Student: The target is UPF0292 protein Arcve_1934, from Archaeoglobales: MNLEEFFEFVEIIDELRVRAEEGAVIIVEGSKDVEALRELGVQGEILKASALPTPLIVDEVGAREVIILTDWDRRGEILEKDLVRKFSSWGITPDVRIRKRLFALISKEITSIENLSAYYFRVRDELGRKRI

The starting binder is a nanobody: EVQLQESGGGLVQAGGSLRLSCAASGRTKSILVMGWFRQAPGKEREFVAEIRLGPDKEYYADSVKGRFTISRDNAKNTVYLQMNSLKPEDTAVYYCAADGLLYLFRAYWGQGTQVTVSS

Where do they meet?

Tutor: Along a mostly helical surface of the target. Numbering each chain sequentially, the binder's CDR3 loop covers hydrophobic target residues including Leu3, Phe6, Val10 and Ile13, while salt bridges reach target Glu21, Glu39, Arg124 and Asp125. Every complex here is a computed model, and every outcome a prediction rather than a measurement.

Student: Binder Glu50, in CDR2, forms a salt bridge with target Arg124. What does Glu50→Met do?

Tutor: Predicted affinity falls sharply, and the variant has no reliable placement on the target. Methionine is uncharged, so losing the salt bridge is the likely cause.

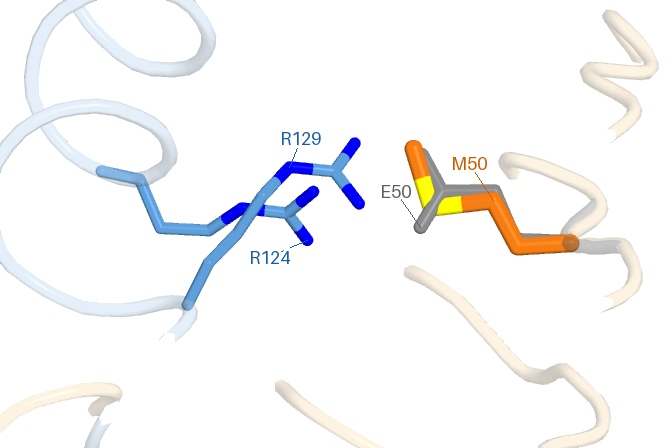
Glu50→Met overlaid on the parent's pose, with the old side chain gray, the new one orange, and target Arg124 and Arg129 blue. These views use one predicted model apiece and draw its polar contacts as dashes; the description keeps to bonds found in a majority of the models.

Student: What about Leu32→Val with Gly100→Leu? In CDR1, Leu32 rests against target Leu40 and Tyr120; in CDR3, Gly100 grazes Tyr120.

Tutor: The pair ranks lower, and its pose is uncertain. Either shortening one side chain or adding the other could be responsible.

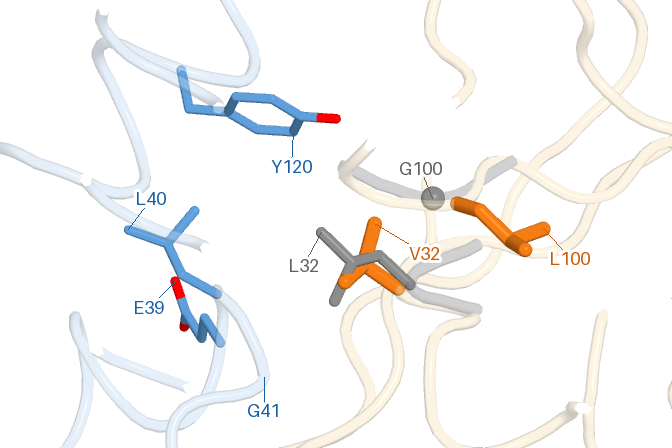
Leu32→Val and Gly100→Leu, with target Glu39, Leu40, Gly41 and Tyr120.

Student: Arg52 in CDR2 touches target Phe121 and pairs with Asp125, but lies near the similarly charged Arg124. How does Arg52→Trp fare?

Tutor: It ranks about level, so the parent sequence stays. Tryptophan meets target Tyr120 and Phe121, and the binder shifts, moving its Leu32 from Leu40 and Tyr120 to Gly41. New packing may offset the lost salt bridge.

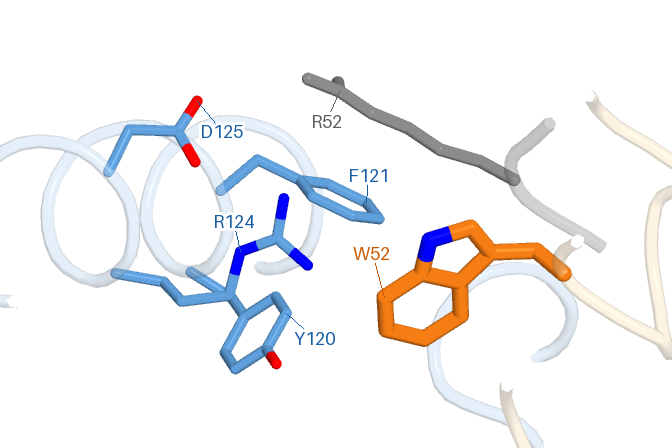
Arg52→Trp, with target Tyr120, Phe121, Arg124 and Asp125.

Student: And Arg52→Tyr, replacing that same arginine?

Tutor: Predicted affinity falls, with no dependable pose. Perhaps the smaller ring gives up the salt bridge without tryptophan's compensating packing.

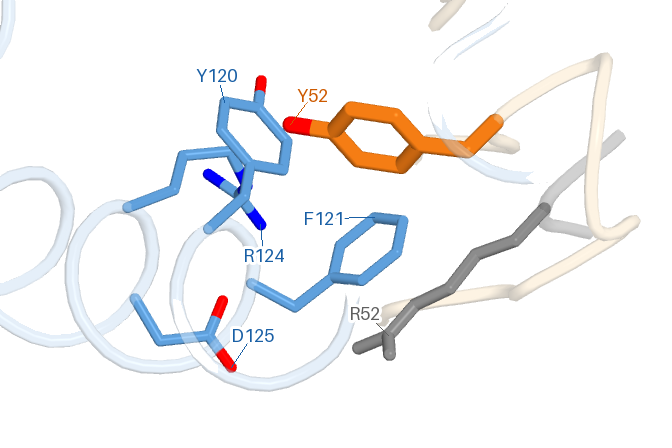
Arg52→Tyr, with target Tyr120, Phe121, Arg124 and Asp125.

Student: Suppose Glu50→Phe comes with Gly100→Ile, changing the partner of target Arg124 and the glycine beside Tyr120.

Tutor: That variant ranks far lower and cannot be placed with confidence. The missing charge is again a suspect, though isoleucine's bulk may contribute.

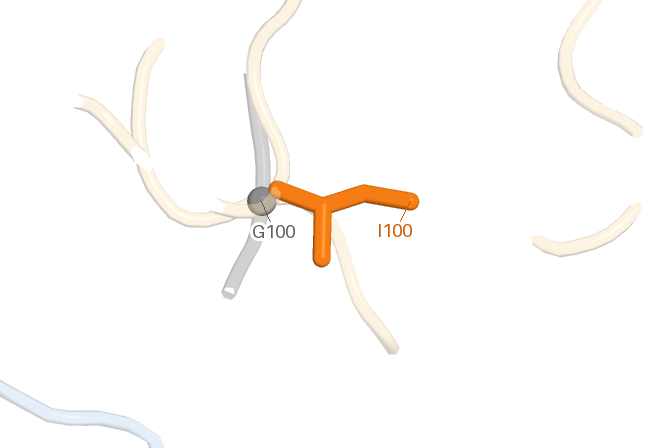
Gly100→Ile overlaid on the parent's pose, with no target residue near enough to draw.

Student: Pro55 in CDR2 only brushes target Glu39. What follows from Pro55→Phe?

Tutor: A large rise in predicted affinity, making this the parent sequence. The ring lies against target Glu35 and Glu39. Binder Phe105 gains contact with Phe7, while binder Gly54 loses its backbone hydrogen bond to Glu39. Glutamates have nonpolar carbons beneath their charged tips, and phenylalanine plausibly covers these better than proline.

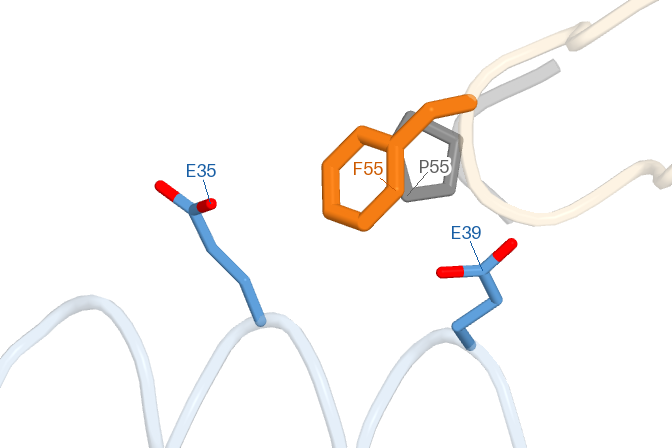
Pro55→Phe, with target Glu35 and Glu39.

Student: In this parent, binder Leu32 touches target Leu40, and CDR3's Leu104 has no consistent partner. How do Leu32→Ile and Leu104→Ser do?

Tutor: They rank lower. Ile32 meets target Tyr120 and Phe121 instead of Leu40, while Ser104 contacts Phe6 and Arg124 and hydrogen-bonds to Tyr120. Leaving Leu40 may matter, but the edits cannot be separated here.

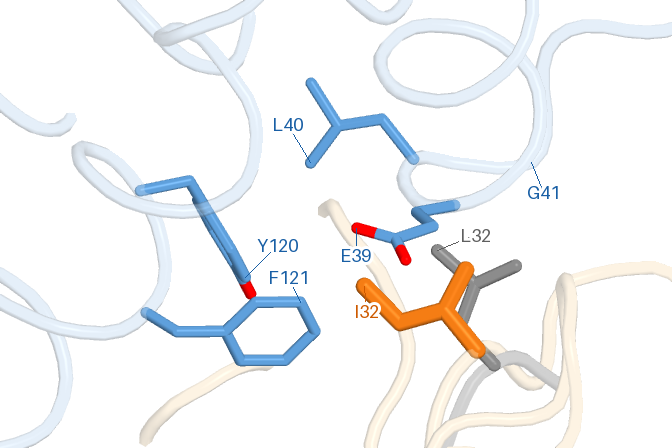
Leu32→Ile, with target Leu40, Tyr120, Phe121 and neighbors.

Student: Leu101 in CDR3 sits among target Val10, Ile13, Asp14 and Tyr120. What about Leu101→Tyr?

Tutor: Predicted affinity falls. Tyrosine keeps Val10, Ile13 and Asp14 but trades Tyr120 for Arg17, and binder Phe105 loses target Arg131. The longer, polar-tipped side chain may fit this largely hydrophobic spot less well.

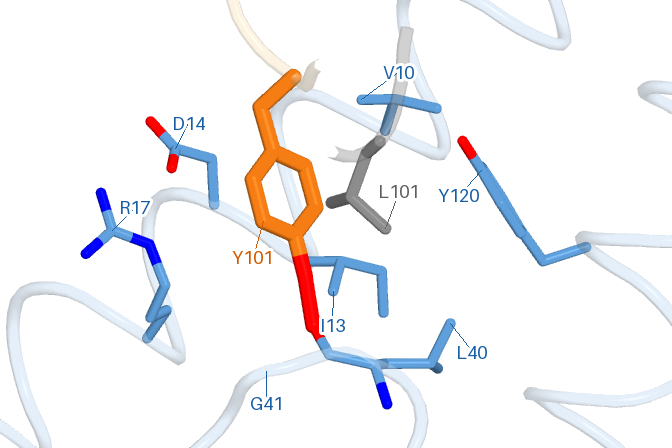
Leu101→Tyr, with target residues including Val10, Ile13, Asp14, Arg17 and Tyr120.

Student: And Phe55→His with Leu104→His? Phe55 covers target Glu35 and Glu39, while Leu104 lacks a regular contact.

Tutor: The variant ranks far lower. His55 touches target Glu35, Arg38 and Glu39 and hydrogen-bonds to the Glu35 backbone, and His104 skims Phe7. These contacts don't explain the drop, though greater polarity at either position might.

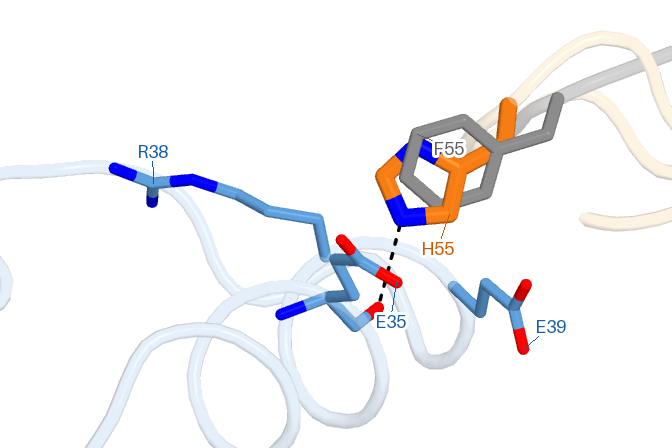
Phe55→His, with target Glu35, Arg38 and Glu39.

Student: What happens with Glu50→Gln, at the salt bridge to target Arg124?

Tutor: Predicted affinity falls steeply, and no trustworthy pose emerges. Glutamine has nearly glutamate's shape but no charge. Since the methionine and phenylalanine variants also lack it, the negative charge appears to be what matters.

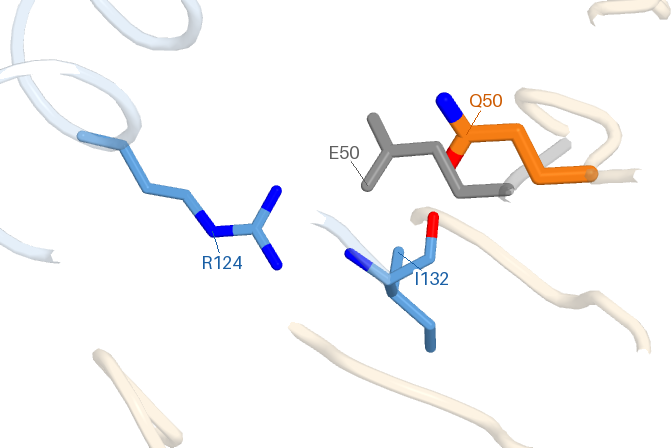
Glu50→Gln, with target Arg124 and Ile132.

Student: Val33 in CDR1 leans on target Phe121. Where does Val33→Gln rank?

Tutor: Far lower. Glutamine makes only glancing contact with target Tyr120, Phe121 and Arg124. A compact nonpolar side chain probably suits this aromatic surface better than a flexible amide.

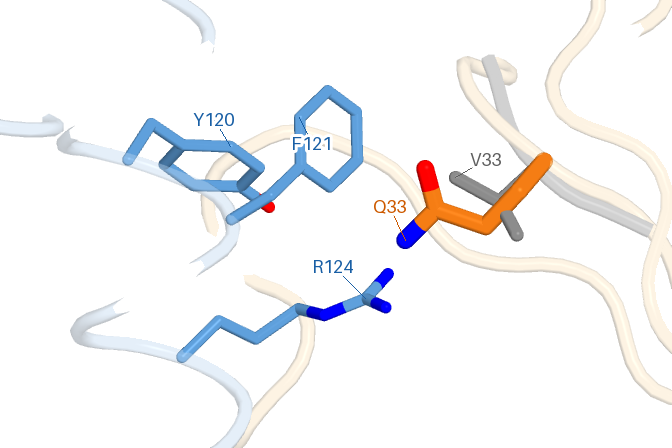
Val33→Gln, with target Tyr120, Phe121 and Arg124.

Student: Ser30, also in CDR1, has no lasting contact with the target. What does Ser30→Arg do?

Tutor: Predicted affinity rises, and the edit joins Phe55 in the parent sequence. Arginine reaches target Asp14 and forms a salt bridge, which presumably outweighs repulsion from the target's nearby Arg17.

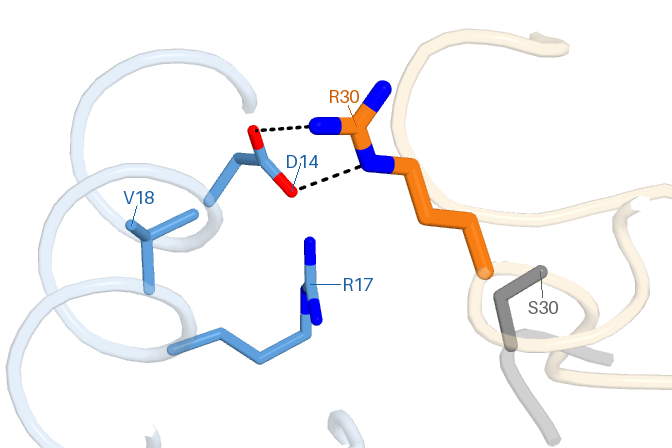
Ser30→Arg, with target Asp14, Arg17 and Val18.

Student: Neither Tyr103 nor Arg106 in CDR3 consistently touches the target. How about Tyr103→Asp with Arg106→Tyr?

Tutor: Together they rank higher, and both enter the parent sequence. Asp103 has no steady partner, and Tyr106 just grazes target Arg124 and Ile132. Binder Leu101 gains Tyr120 and loses Val10, while binder Leu102 gains Glu11. The benefit may be indirect, through loop shape or charge, and neither edit can take sole credit.

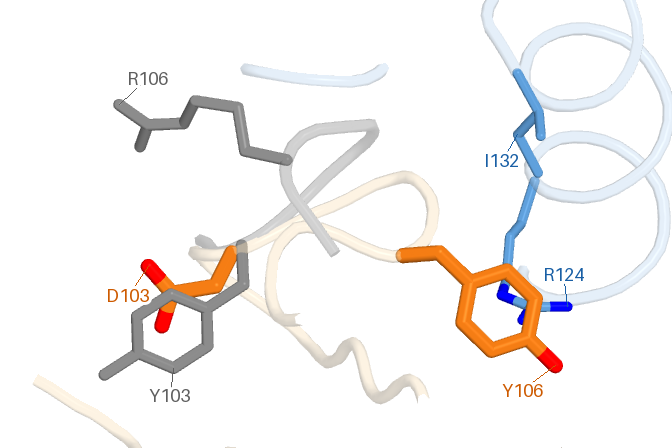
Tyr103→Asp and Arg106→Tyr near target Arg124 and Ile132, with the old binder overlaid on the new pose.

Student: Binder Leu32 now contacts target Leu40 and Tyr120. What does Leu32→Val do alone?

Tutor: It ranks lower. Valine touches target Phe121 instead, suggesting that a shorter side chain, branched near the backbone, fits leucine's place less well.

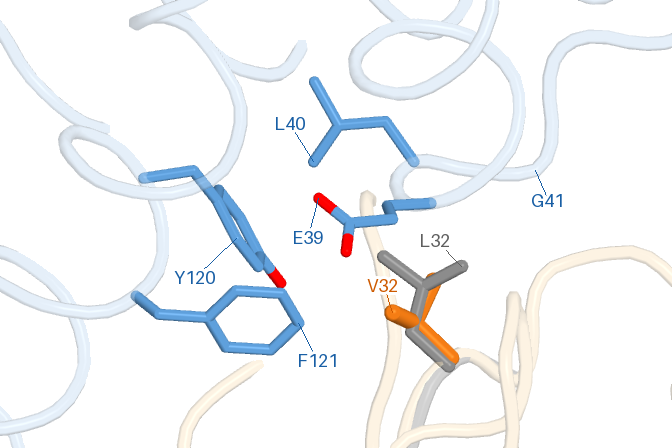
Leu32→Val, with target Leu40, Tyr120, Phe121 and neighbors.

Student: And the same Leu32→Val with Phe105→Tyr? In CDR3, Phe105 nestles among target Leu3, Phe6, Arg124, Leu127, Gly128 and Arg131.

Tutor: Predicted affinity falls a long way. Val32 reaches target Leu40, Tyr120 and Phe121 here, so valine does not always forfeit leucine's partners. Tyr105 keeps Arg124 and Gly128 but leaves the others for Asp125, Arg129 and Ile132. The fall exceeds that for valine alone, suggesting that the hydrophobic patch accommodates the added hydroxyl poorly.

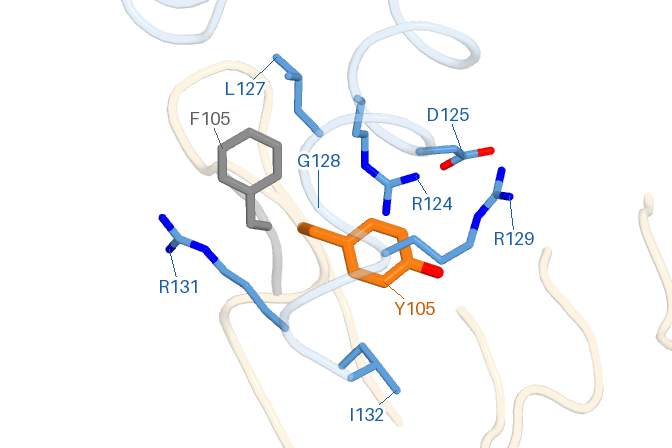
Phe105→Tyr, with target residues including Arg124, Asp125, Leu127, Gly128 and Ile132.

Student: Which design ranks highest overall?

Tutor: The one carrying Ser30→Arg, Pro55→Phe, Tyr103→Asp and Arg106→Tyr. It ranks far above the start, with a confidently predicted interface: EVQLQESGGGLVQAGGSLRLSCAASGRTKRILVMGWFRQAPGKEREFVAEIRLGFDKEYYADSVKGRFTISRDNAKNTVYLQMNSLKPEDTAVYYCAADGLLDLFYAYWGQGTQVTVSS

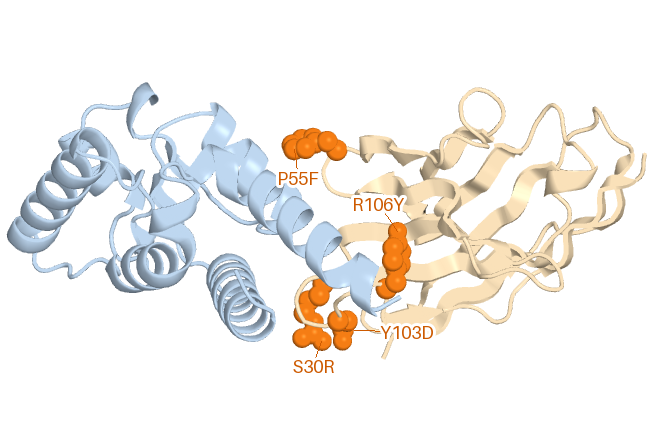
The final complex, with the target pale blue, the binder pale orange and the changed side chains as orange spheres.

Student: So what does this target want from a binder?

Tutor: The predictions favor matched charges around hydrophobic packing. The clearest charge preference is for an acid at binder position 50, which joins Asp99 in pairing with target Arg124. Binder Lys29, Arg52 and Lys57 pair with target Glu21, Asp125 and Glu39, respectively. Arginine is also favored at 30, although its bridge to Asp14 is absent from the final model.

For packing, they favor binder Phe55 against target Glu35, Arg38 and Glu39, Leu32 against Leu40 and Tyr120, and a compact Val33 against Phe121. In CDR3, they favor Leu101 by target Ile13 and Tyr120, and Phe105 by Leu3, Phe6 and Leu127, with binder Asp103 and Tyr106 supported only as a pair.

They argue against neutralizing binder position 50, shortening 32 to valine, or placing glutamine at 33 or tyrosine at 52 or 101. More polar rings at 55 and 105 also look unfavorable, though that evidence comes from paired edits.